# Building a Minibinder Against a LAGLIDADG Homing Endonuclease

The target is a LAGLIDADG homing endonuclease from Coccinellidae, possibly one domain of it.

Target sequence: MYRYSILPRKTIFPFTLCHSHEAKKMKCNPVLVWAEWLDKTFQPASIVGKSKRAPKCVSVLFYHNGRCKDVSPVHIIYNHGNLLDACVTVKYNGSCHIAKVYGNNSPKFKGFPTRFYVRLERTKSFVHIPLRRVFLNNDQAKMMLLEKRNNSNI

Starting binder sequence: MTKEDKEFEKKFNKYVDAIEDIIENPSKYTEDERDEIYDDFILLVRYSYQVIDNKKLYKKLKKKLKKKEKKYPNYAYRYGKNLLKFFIDNL

Predicted starting complex, target first:
Amino acid sequence: MYRYSILPRKTIFPFTLCHSHEAKKMKCNPVLVWAEWLDKTFQPASIVGKSKRAPKCVSVLFYHNGRCKDVSPVHIIYNHGNLLDACVTVKYNGSCHIAKVYGNNSPKFKGFPTRFYVRLERTKSFVHIPLRRVFLNNDQAKMMLLEKRNNSNI
Amino acid sequence: MTKEDKEFEKKFNKYVDAIEDIIENPSKYTEDERDEIYDDFILLVRYSYQVIDNKKLYKKLKKKLKKKEKKYPNYAYRYGKNLLKFFIDNL
Repeated sequence: MYRYSILPRKTIFPFTLCHSHEAKKMKCNPVLVWAEWLDKTFQPASIVGKSKRAPKCVSVLFYHNGRCKDVSPVHIIYNHGNLLDACVTVKYNGSCHIAKVYGNNSPKFKGFPTRFYVRLERTKSFVHIPLRRVFLNNDQAKMMLLEKRNNSNI
Repeated sequence: MTKEDKEFEKKFNKYVDAIEDIIENPSKYTEDERDEIYDDFILLVRYSYQVIDNKKLYKKLKKKLKKKEKKYPNYAYRYGKNLLKFFIDNL
């Protein structure tokens, strides 16, 4: 529990290797995003490149199943990669639960959390959930995309 | 091979073996223990790109994961294989 709250996962990353300051390789390190999967849920993913087959799409690698898919940028949520304070869906004990994110292990890894600390909304219980078991249902994704549109007025 | 290459390969192989142990002995591990091993493997591979500049090594390890995935269909093996493919293509 303590390790999955707001504490960094210093011992899991090869942190000393990151201090080599090889900026070109850090620019290629994929940032966590939430991308539309075939079932219309938004699943944790990383952008791995531009798509050669579909030039208006990016190629993403999904955490929930290890597969690649070409996804239009309009079906990718960039600004909520770590999901702090978001309403999400989690797979826990064999079923899906609506939950609110209270923390994650992201700050040290610059937006790449592997564990989330969430409150299950039905029971008000707190649990730690691995990244691949967190997703956004259609309504949750729409709410986040709507918030992005409203916040893009600079 | 650099020192970093050898250290990465050693850790990589340790996790590949640990994932195999999970598959063959599922009752030995709790759900949290399995998830942690999978997460640590994925992070090891993902962050290797910051240090490893050795396409030949990545090709070797991708081939290993392809063989393991054929014998043991597994999400972490698939993820690692596809991530190494991306690194090979962009190194």

Every structure and every binding effect described here is a computer model's prediction, not a laboratory measurement.

## Round 1: Glu36Ile/Tyr75Leu/Asn82Thr

The round makes three swaps, Glu36Ile on helix 2 and Tyr75Leu and Asn82Thr on helix 4, and together they are predicted to be strongly deleterious. The parent stays as it was. In the parent, binder Glu36 forms a salt bridge with target Arg3, Tyr75 lies against target Asn65 and Arg132, and Asn82 touches target Leu61 and Cys68 while its side chain hydrogen-bonds to the backbone of Gly66. With the swaps in place, the model finds no placement it can trust, so no new contacts can be read. Losing a charge and two polar groups at once may be too much for this surface, but the round cannot say which loss matters most.

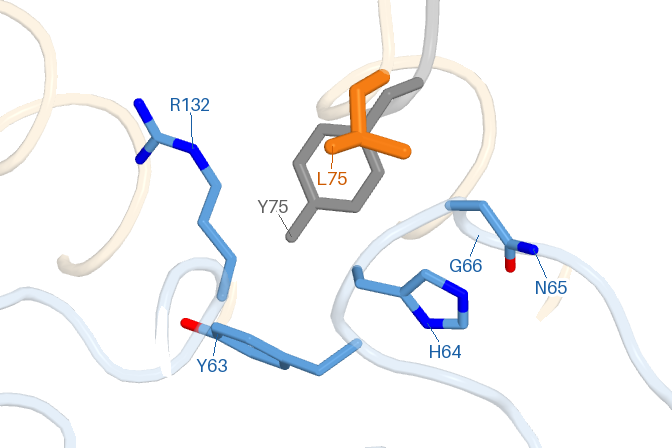
Binder Tyr75Leu near target Tyr63, His64, Asn65, Gly66 and Arg132, with the old side chain in gray, the new one in orange and the target's residues in blue. These views use one predicted model apiece and draw its polar contacts as dashes; the description keeps to bonds found in a majority of the models.

## Round 2: Tyr47Leu/Gln50Met/Arg78Asn

Here Tyr47Leu and Gln50Met change helix 2 while Arg78Asn changes helix 4, and the combination underperforms the parent in silico. It is not carried forward. Binder Tyr47 rests against target Phe13; Leu47 only grazes it. Met50 gains a contact with target Lys25. Arg78 hydrogen-bonds to the backbone of target Asn65 and lies along Gly66 and Arg67, whereas the shorter Asn78 keeps just one hydrogen bond, to the backbone of Gly66. The binder also shifts, and Leu43 loses its contact with target Thr114. The smaller side chains at 47 and 78 probably cover less of the target, though their effects cannot be separated.

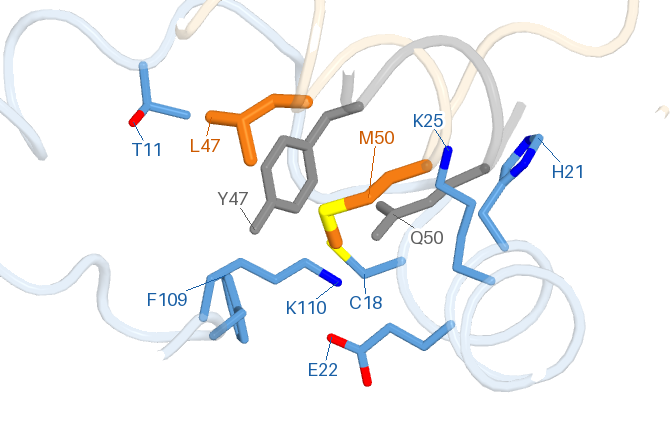
Binder Gln50Met and Tyr47Leu, with target Thr11, Cys18, His21, Glu22, Lys25, Phe109 and Lys110.

## Round 3: Asp32Glu

A single swap on helix 2, Asp32Glu, leaves predicted binding about unchanged, and the parent is kept. Asp32 forms a salt bridge with target Arg115, and its backbone also hydrogen-bonds to that arginine. The longer Glu32 stays near Arg115 but holds neither contact firmly. Since both side chains are acidic, the retained negative charge beside a basic residue may be what keeps the swap neutral.

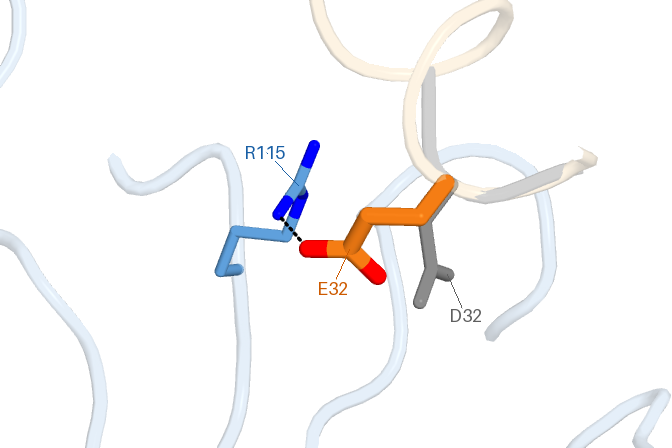
Binder Asp32Glu beside target Arg115, with the old binder laid onto the new pose.

## Round 4: Leu43Gln

With Leu43Gln, also on helix 2, the design outperforms its parent in silico and becomes the new parent. The result is not obvious from position 43 itself: Leu43 lies against target Phe13 and Thr114, while Gln43 makes only light contact with Phe112 and Thr114. The larger change is elsewhere. As the binder shifts, the backbones of Tyr49 and Ile52 hydrogen-bond to target Lys27, and Asp53 forms a salt bridge with the same lysine. The gain may therefore come from the new pose more than from the glutamine's own contacts.

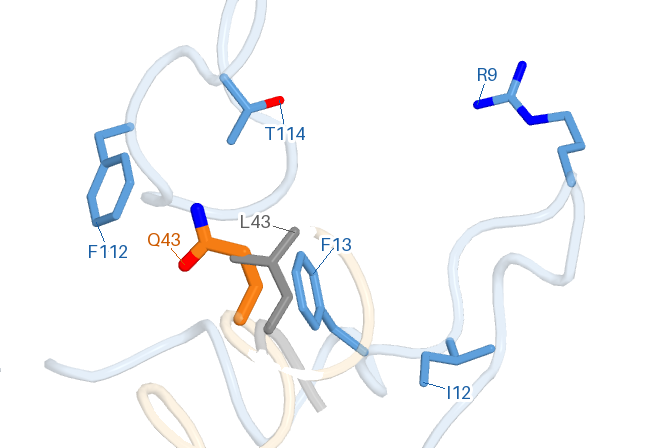
Binder Leu43Gln near target Arg9, Ile12, Phe13, Phe112 and Thr114.

## Round 5: Ile52Gln/Leu83His/Phe86Tyr

Ile52Gln lies in the loop after helix 2, and Leu83His and Phe86Tyr lie on helix 4; for the three together, the predicted effect is negative. The parent remains. Tyr86 looks good in isolation, keeping target Val48, adding Cys28 and Gly49, and hydrogen-bonding to the backbone of Val48. His83 still touches Leu61 and adds Pro30. Yet the binder shifts, and the backbone hydrogen bonds from positions 49 and 52 to target Lys27 disappear, as does a salt bridge from Asp53 to Lys24. Losing these polar contacts may outweigh the local gains, but no single swap can be blamed.

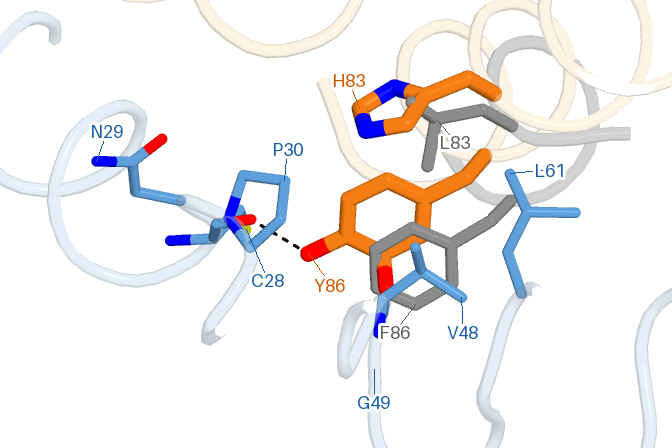
Binder Phe86Tyr and Leu83His, with target Cys28, Asn29, Pro30, Val48, Gly49 and Leu61.

## Round 6: Asp5Glu

Asp5Glu, on helix 1, is expected to reduce affinity, so the parent is retained. Neither the old side chain nor the new one has a steady contact with the target, and both carry the same charge. What changes is the pose: Tyr49 and Ile52 lose their contacts with target Lys27, and Tyr49 moves against Met26 instead. The contacts do not show why so mild a swap, away from the interface, would cause this.

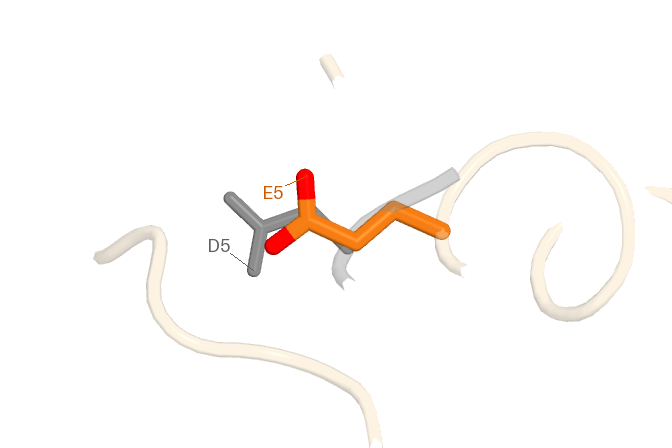
Binder Asp5Glu, with no target residue close enough to be drawn.

## Round 7: Lys10Tyr/Tyr79Ser

Lys10Tyr on helix 1 and Tyr79Ser on helix 4 are together predicted to be strongly deleterious, and neither is carried forward. Position 10 has no steady target contact before or after. Tyr79, by contrast, lies across target Leu61, Phe62, Tyr63 and Gly66, while Ser79 makes only faint contact with Leu61 and Gly66. A small polar side chain is a poor replacement for an aromatic ring against this largely hydrophobic patch, which probably explains much of the loss, although the pose shifts too and Tyr79Ser is not tested alone.

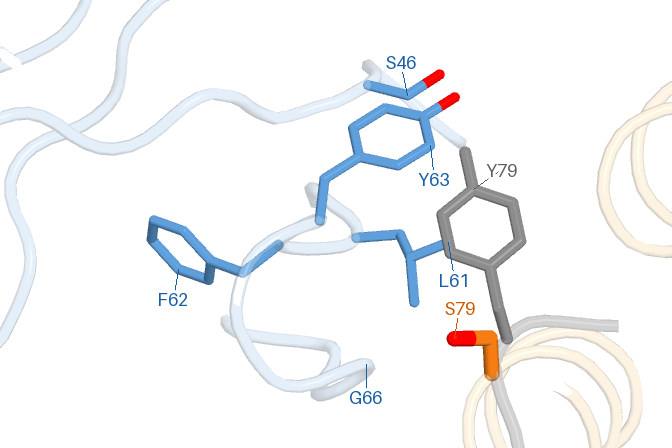
Binder Tyr79Ser at target Ser46, Leu61, Phe62, Tyr63 and Gly66.

## Round 8: Asp5Glu/Arg46His/Phe86Tyr

This set joins Asp5Glu on helix 1, Arg46His on helix 2 and Phe86Tyr on helix 4, and it is predicted to be beneficial. All three swaps enter the new parent. Arg46 hydrogen-bonds to the backbone of target Pro30 and lies against Phe112; His46 gives up the hydrogen bond but touches both residues. Tyr86 keeps the contact with Val48, and Glu5 still touches nothing. In the shifted pose, contacts with target Lys27 are lost, but Asp40 forms a salt bridge with Lys108 and Gln43 reaches Gly111. That new charge pairing may help. Asp5Glu scored poorly alone on an earlier parent, so the benefit belongs to the set, not to any one member.

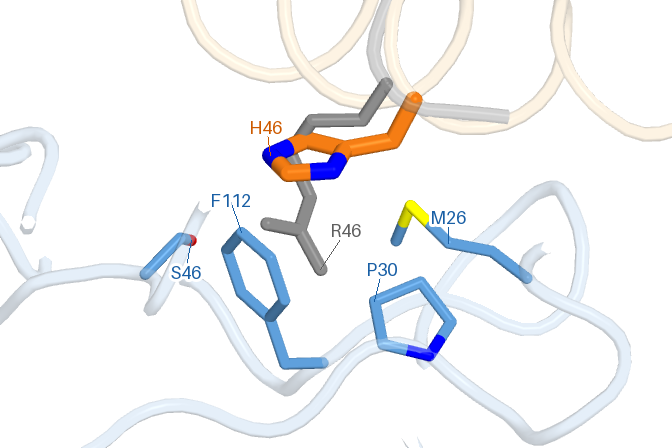
Binder Arg46His near target Met26, Pro30, Ser46 and Phe112.

## Round 9: Tyr75Glu

Tyr75Glu on helix 4 is predicted to be neutral, and the parent stays. Tyr75 touches target Asn65 and Arg132; Glu75 keeps only Asn65. Meanwhile, binder Tyr38 moves against Arg132, Tyr49 gains Lys27 and Cys28, and Gln43 loses Gly111. These new contacts may compensate for the missing ring.

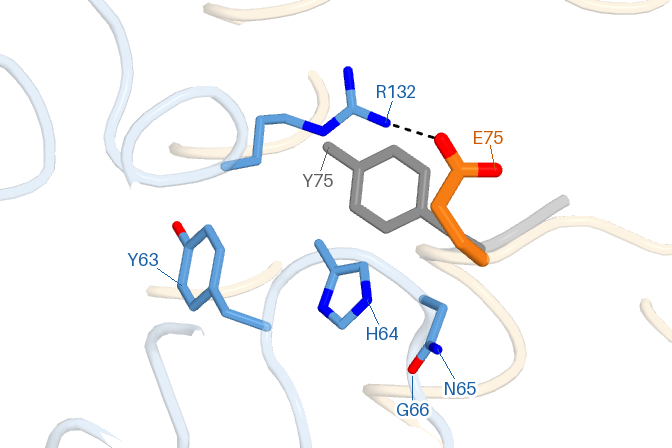
Binder Tyr75Glu, with target Tyr63, His64, Asn65, Gly66 and Arg132.

## Round 10: Arg34Gln/Glu36Lys/Tyr75Gln

Arg34Gln and Glu36Lys alter helix 2, Tyr75Gln alters helix 4, and predicted binding is reduced. The parent is unchanged. Gln75 keeps target Asn65 but not Arg132, much as Glu75 did, and the same contacts appear at Tyr38 and Tyr49. The difference is that Asp40 now loses its salt bridge with target Lys108. Glu36 sits near that lysine, so replacing it with a positive lysine probably suits this basic area poorly, though the three swaps are not separated.

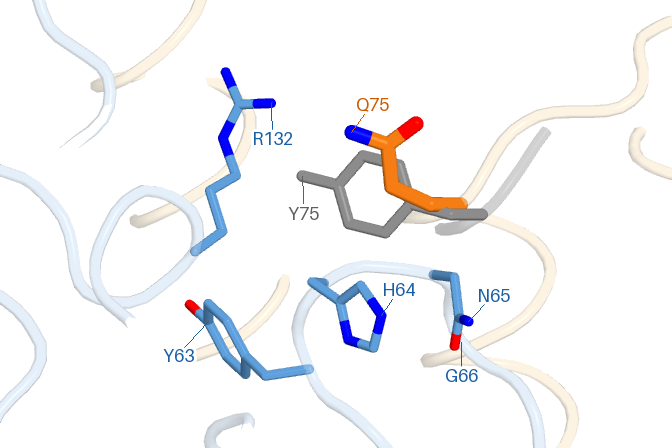
Binder Tyr75Gln, with target Tyr63, His64, Asn65, Gly66 and Arg132.

## Round 11: His46Arg/Tyr86His/Phe87Tyr

His46Arg on helix 2 joins Tyr86His and Phe87Tyr on helix 4, and the trio underperforms the parent by a wide margin in silico. None is kept. Locally, the contacts look richer: Arg46 hydrogen-bonds to Ser46 and to the backbone of Pro30 on the target, His86 hydrogen-bonds to the backbone of Val48, and Tyr87 touches Cys28. Elsewhere, Asp40 loses Lys108 and Asp39 loses a hydrogen bond to Tyr63. Those losses may contribute, but the contacts do not fully explain so large a drop.

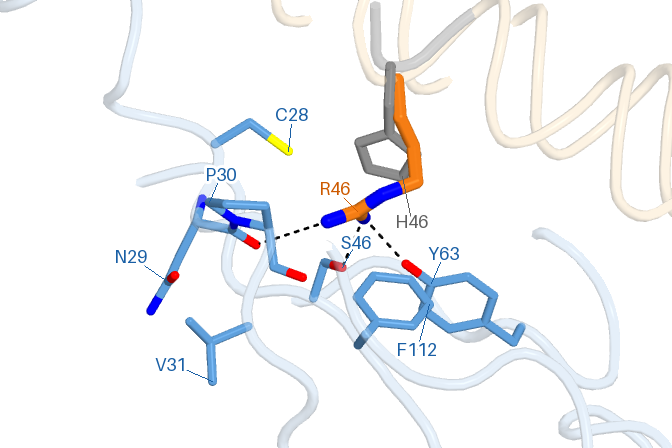
Binder His46Arg near target Cys28, Asn29, Pro30, Val31, Ser46, Tyr63 and Phe112, with the old binder laid onto the new pose.

## Round 12: Lys11Leu/Asn74Leu

Lys11Leu on helix 1 and Asn74Leu in the loop before helix 4 are together expected to enhance affinity, and both pass into the new parent. Lys11 only brushes target Phe109, while Leu11 settles against it. A greasy side chain suits an aromatic neighbor better than a charged one does, which is a likely source of the gain. Leu74 has no steady target contact, so its share is unknown.

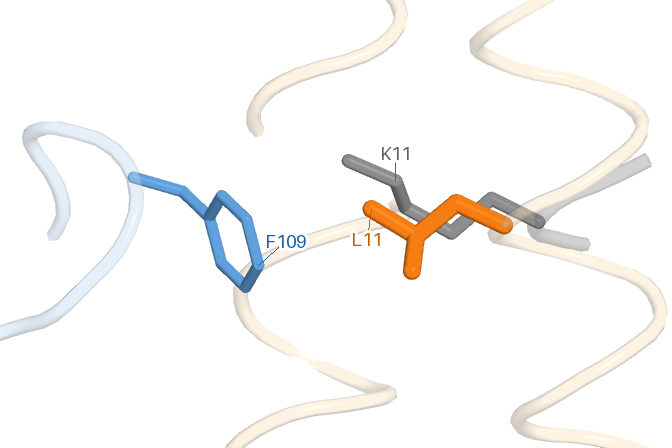
Binder Lys11Leu beside target Phe109.

## Round 13: Tyr75Leu

Tyr75Leu, now tested alone, has a strongly negative predicted effect, and the parent is kept. In this parent, Tyr75 lies against target Asn65 and Arg132 and also hydrogen-bonds to Arg132. Leu75 touches His64 and Asn65 but loses Arg132 entirely. New contacts with Phe109 from Tyr15 and Gln43 do not rescue the design. Leucine has neither a ring nor a polar group to offer the arginine, which probably accounts for the drop.

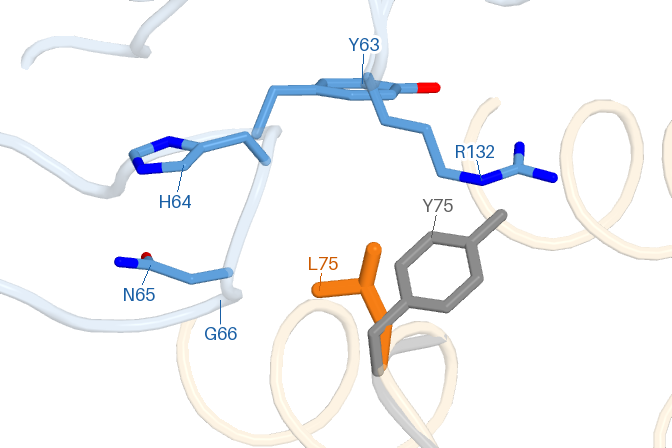
Binder Tyr75Leu, with target Tyr63, His64, Asn65, Gly66 and Arg132 and the old binder laid onto the new pose.

## Round 14: Tyr47Leu/Tyr75Trp/Leu83Ser

Tyr47Leu on helix 2 is combined with Tyr75Trp and Leu83Ser on helix 4, and the result is predicted to be deleterious. The parent holds. Leu47 keeps target Phe109 and adds Lys110, while Ser83 keeps Leu61 and gains a hydrogen bond to the backbone of Gly66. Trp75 still touches Arg132 but loses Asn65 and the hydrogen bond. The pose also shifts, exchanging salt bridges: Asp39 gains Arg115 and Arg132, while Glu31 loses Arg133 and Asp35 loses Arg132. The ring at 75 is kept but its polar contact is not, one plausible cause among several.

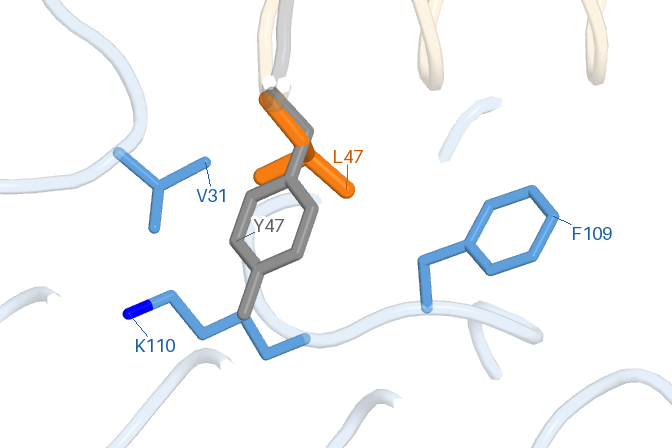
Binder Tyr47Leu near target Val31, Phe109 and Lys110, with the old binder laid onto the new pose.

## Round 15: Tyr75Phe/Tyr79His/Asn82Lys

Three helix 4 swaps, Tyr75Phe, Tyr79His and Asn82Lys, are together predicted to cut affinity sharply, so the parent stands. Phe75 moves to target Tyr63 and Gly66, losing Asn65 and Arg132. His79 keeps Leu61 and Tyr63 but drops Phe62, Gly66 and a hydrogen bond to Ser46. Lys82 keeps only Leu61, and neighboring Arg78 loses Gly66 and Arg67. Several polar contacts vanish together, which probably loosens this whole face of the helix, but the individual costs are not resolved.

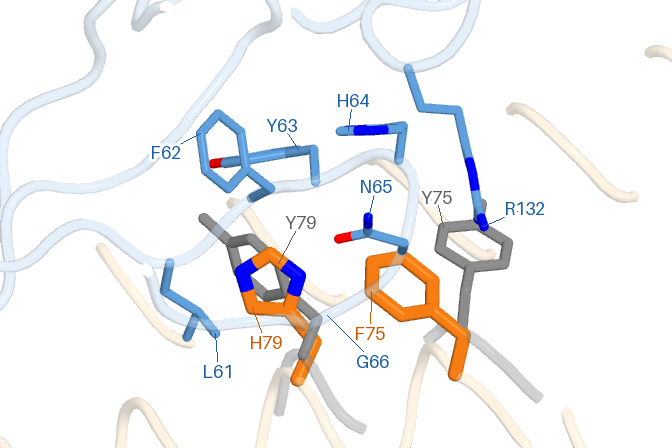
Binder Tyr79His and Tyr75Phe, with target Leu61, Phe62, Tyr63, His64, Asn65, Gly66 and Arg132.

## Round 16: Glu31Pro

Glu31Pro, on helix 2, leaves predicted binding essentially unchanged, and the parent is not replaced. Glu31 forms a salt bridge with target Arg133; Pro31 has no steady target contact. That salt bridge probably contributes little in this design.

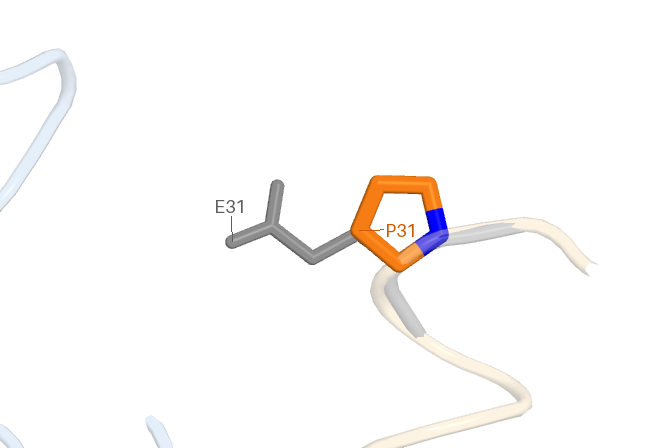
Binder Glu31Pro, with the old binder laid onto the new pose and no target residue close enough to be drawn.

## The final design

The best design is the parent that emerged from round 12. It carries Asp5Glu, Lys11Leu, Leu43Gln, Arg46His, Asn74Leu and Phe86Tyr, and it outperforms the starting binder by a large margin in silico.

Final binder sequence: MTKEEKEFEKLFNKYVDAIEDIIENPSKYTEDERDEIYDDFIQLVHYSYQVIDNKKLYKKLKKKLKKKEKKYPLYAYRYGKNLLKYFIDNL

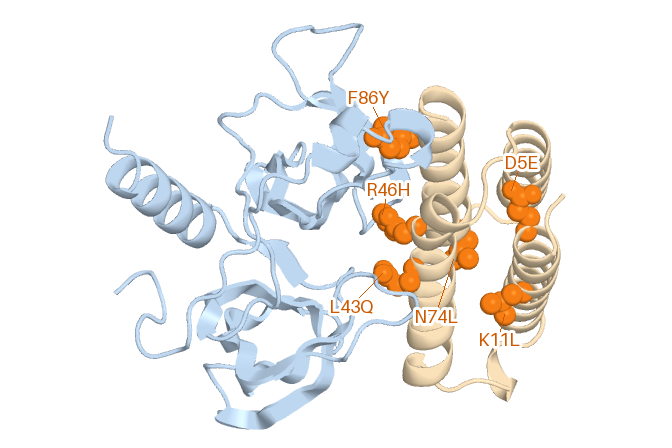
The whole final complex, with the target in pale blue, the binder in pale orange and the side chains that differ from the start as orange spheres.

## What this target wants from a binder

The predictions favor a helix 4 that keeps its mix of aromatic and polar side chains. Tyr79 covers target Leu61, Phe62, Tyr63 and Gly66, and both sets that replaced it fared much worse. Asn82 reaches the backbone of Gly66, and Arg78 that of Asn65; their replacements also lost ground, though always in company. At position 75, tyrosine is the safest choice. Leucine is the clearest thing to avoid, since it fails badly even alone, while glutamate was neutral on an earlier parent.

Helix 2 faces a basic stretch of the target, so the predictions favor acidic side chains there, with Asp32, Asp35 and Asp40 near Arg115, Arg132 and Lys108. Not every charge is essential: Asp32Glu and Glu31Pro were both neutral. Adding positive charge at 36 looks unwise, though that swap was never isolated. Glutamine at 43 is favored on its own evidence.

Against target Phe109, a hydrophobic side chain at 11 is favored, with the caveat that Leu11 arrived alongside Leu74. Histidine at 46 and tyrosine at 86 belong to a favorable set, and reversing the first while changing the second came with a steep predicted loss. Finally, a richer list of local contacts is not enough: several swaps gained contacts where they were made, yet the design as a whole was predicted to bind less well.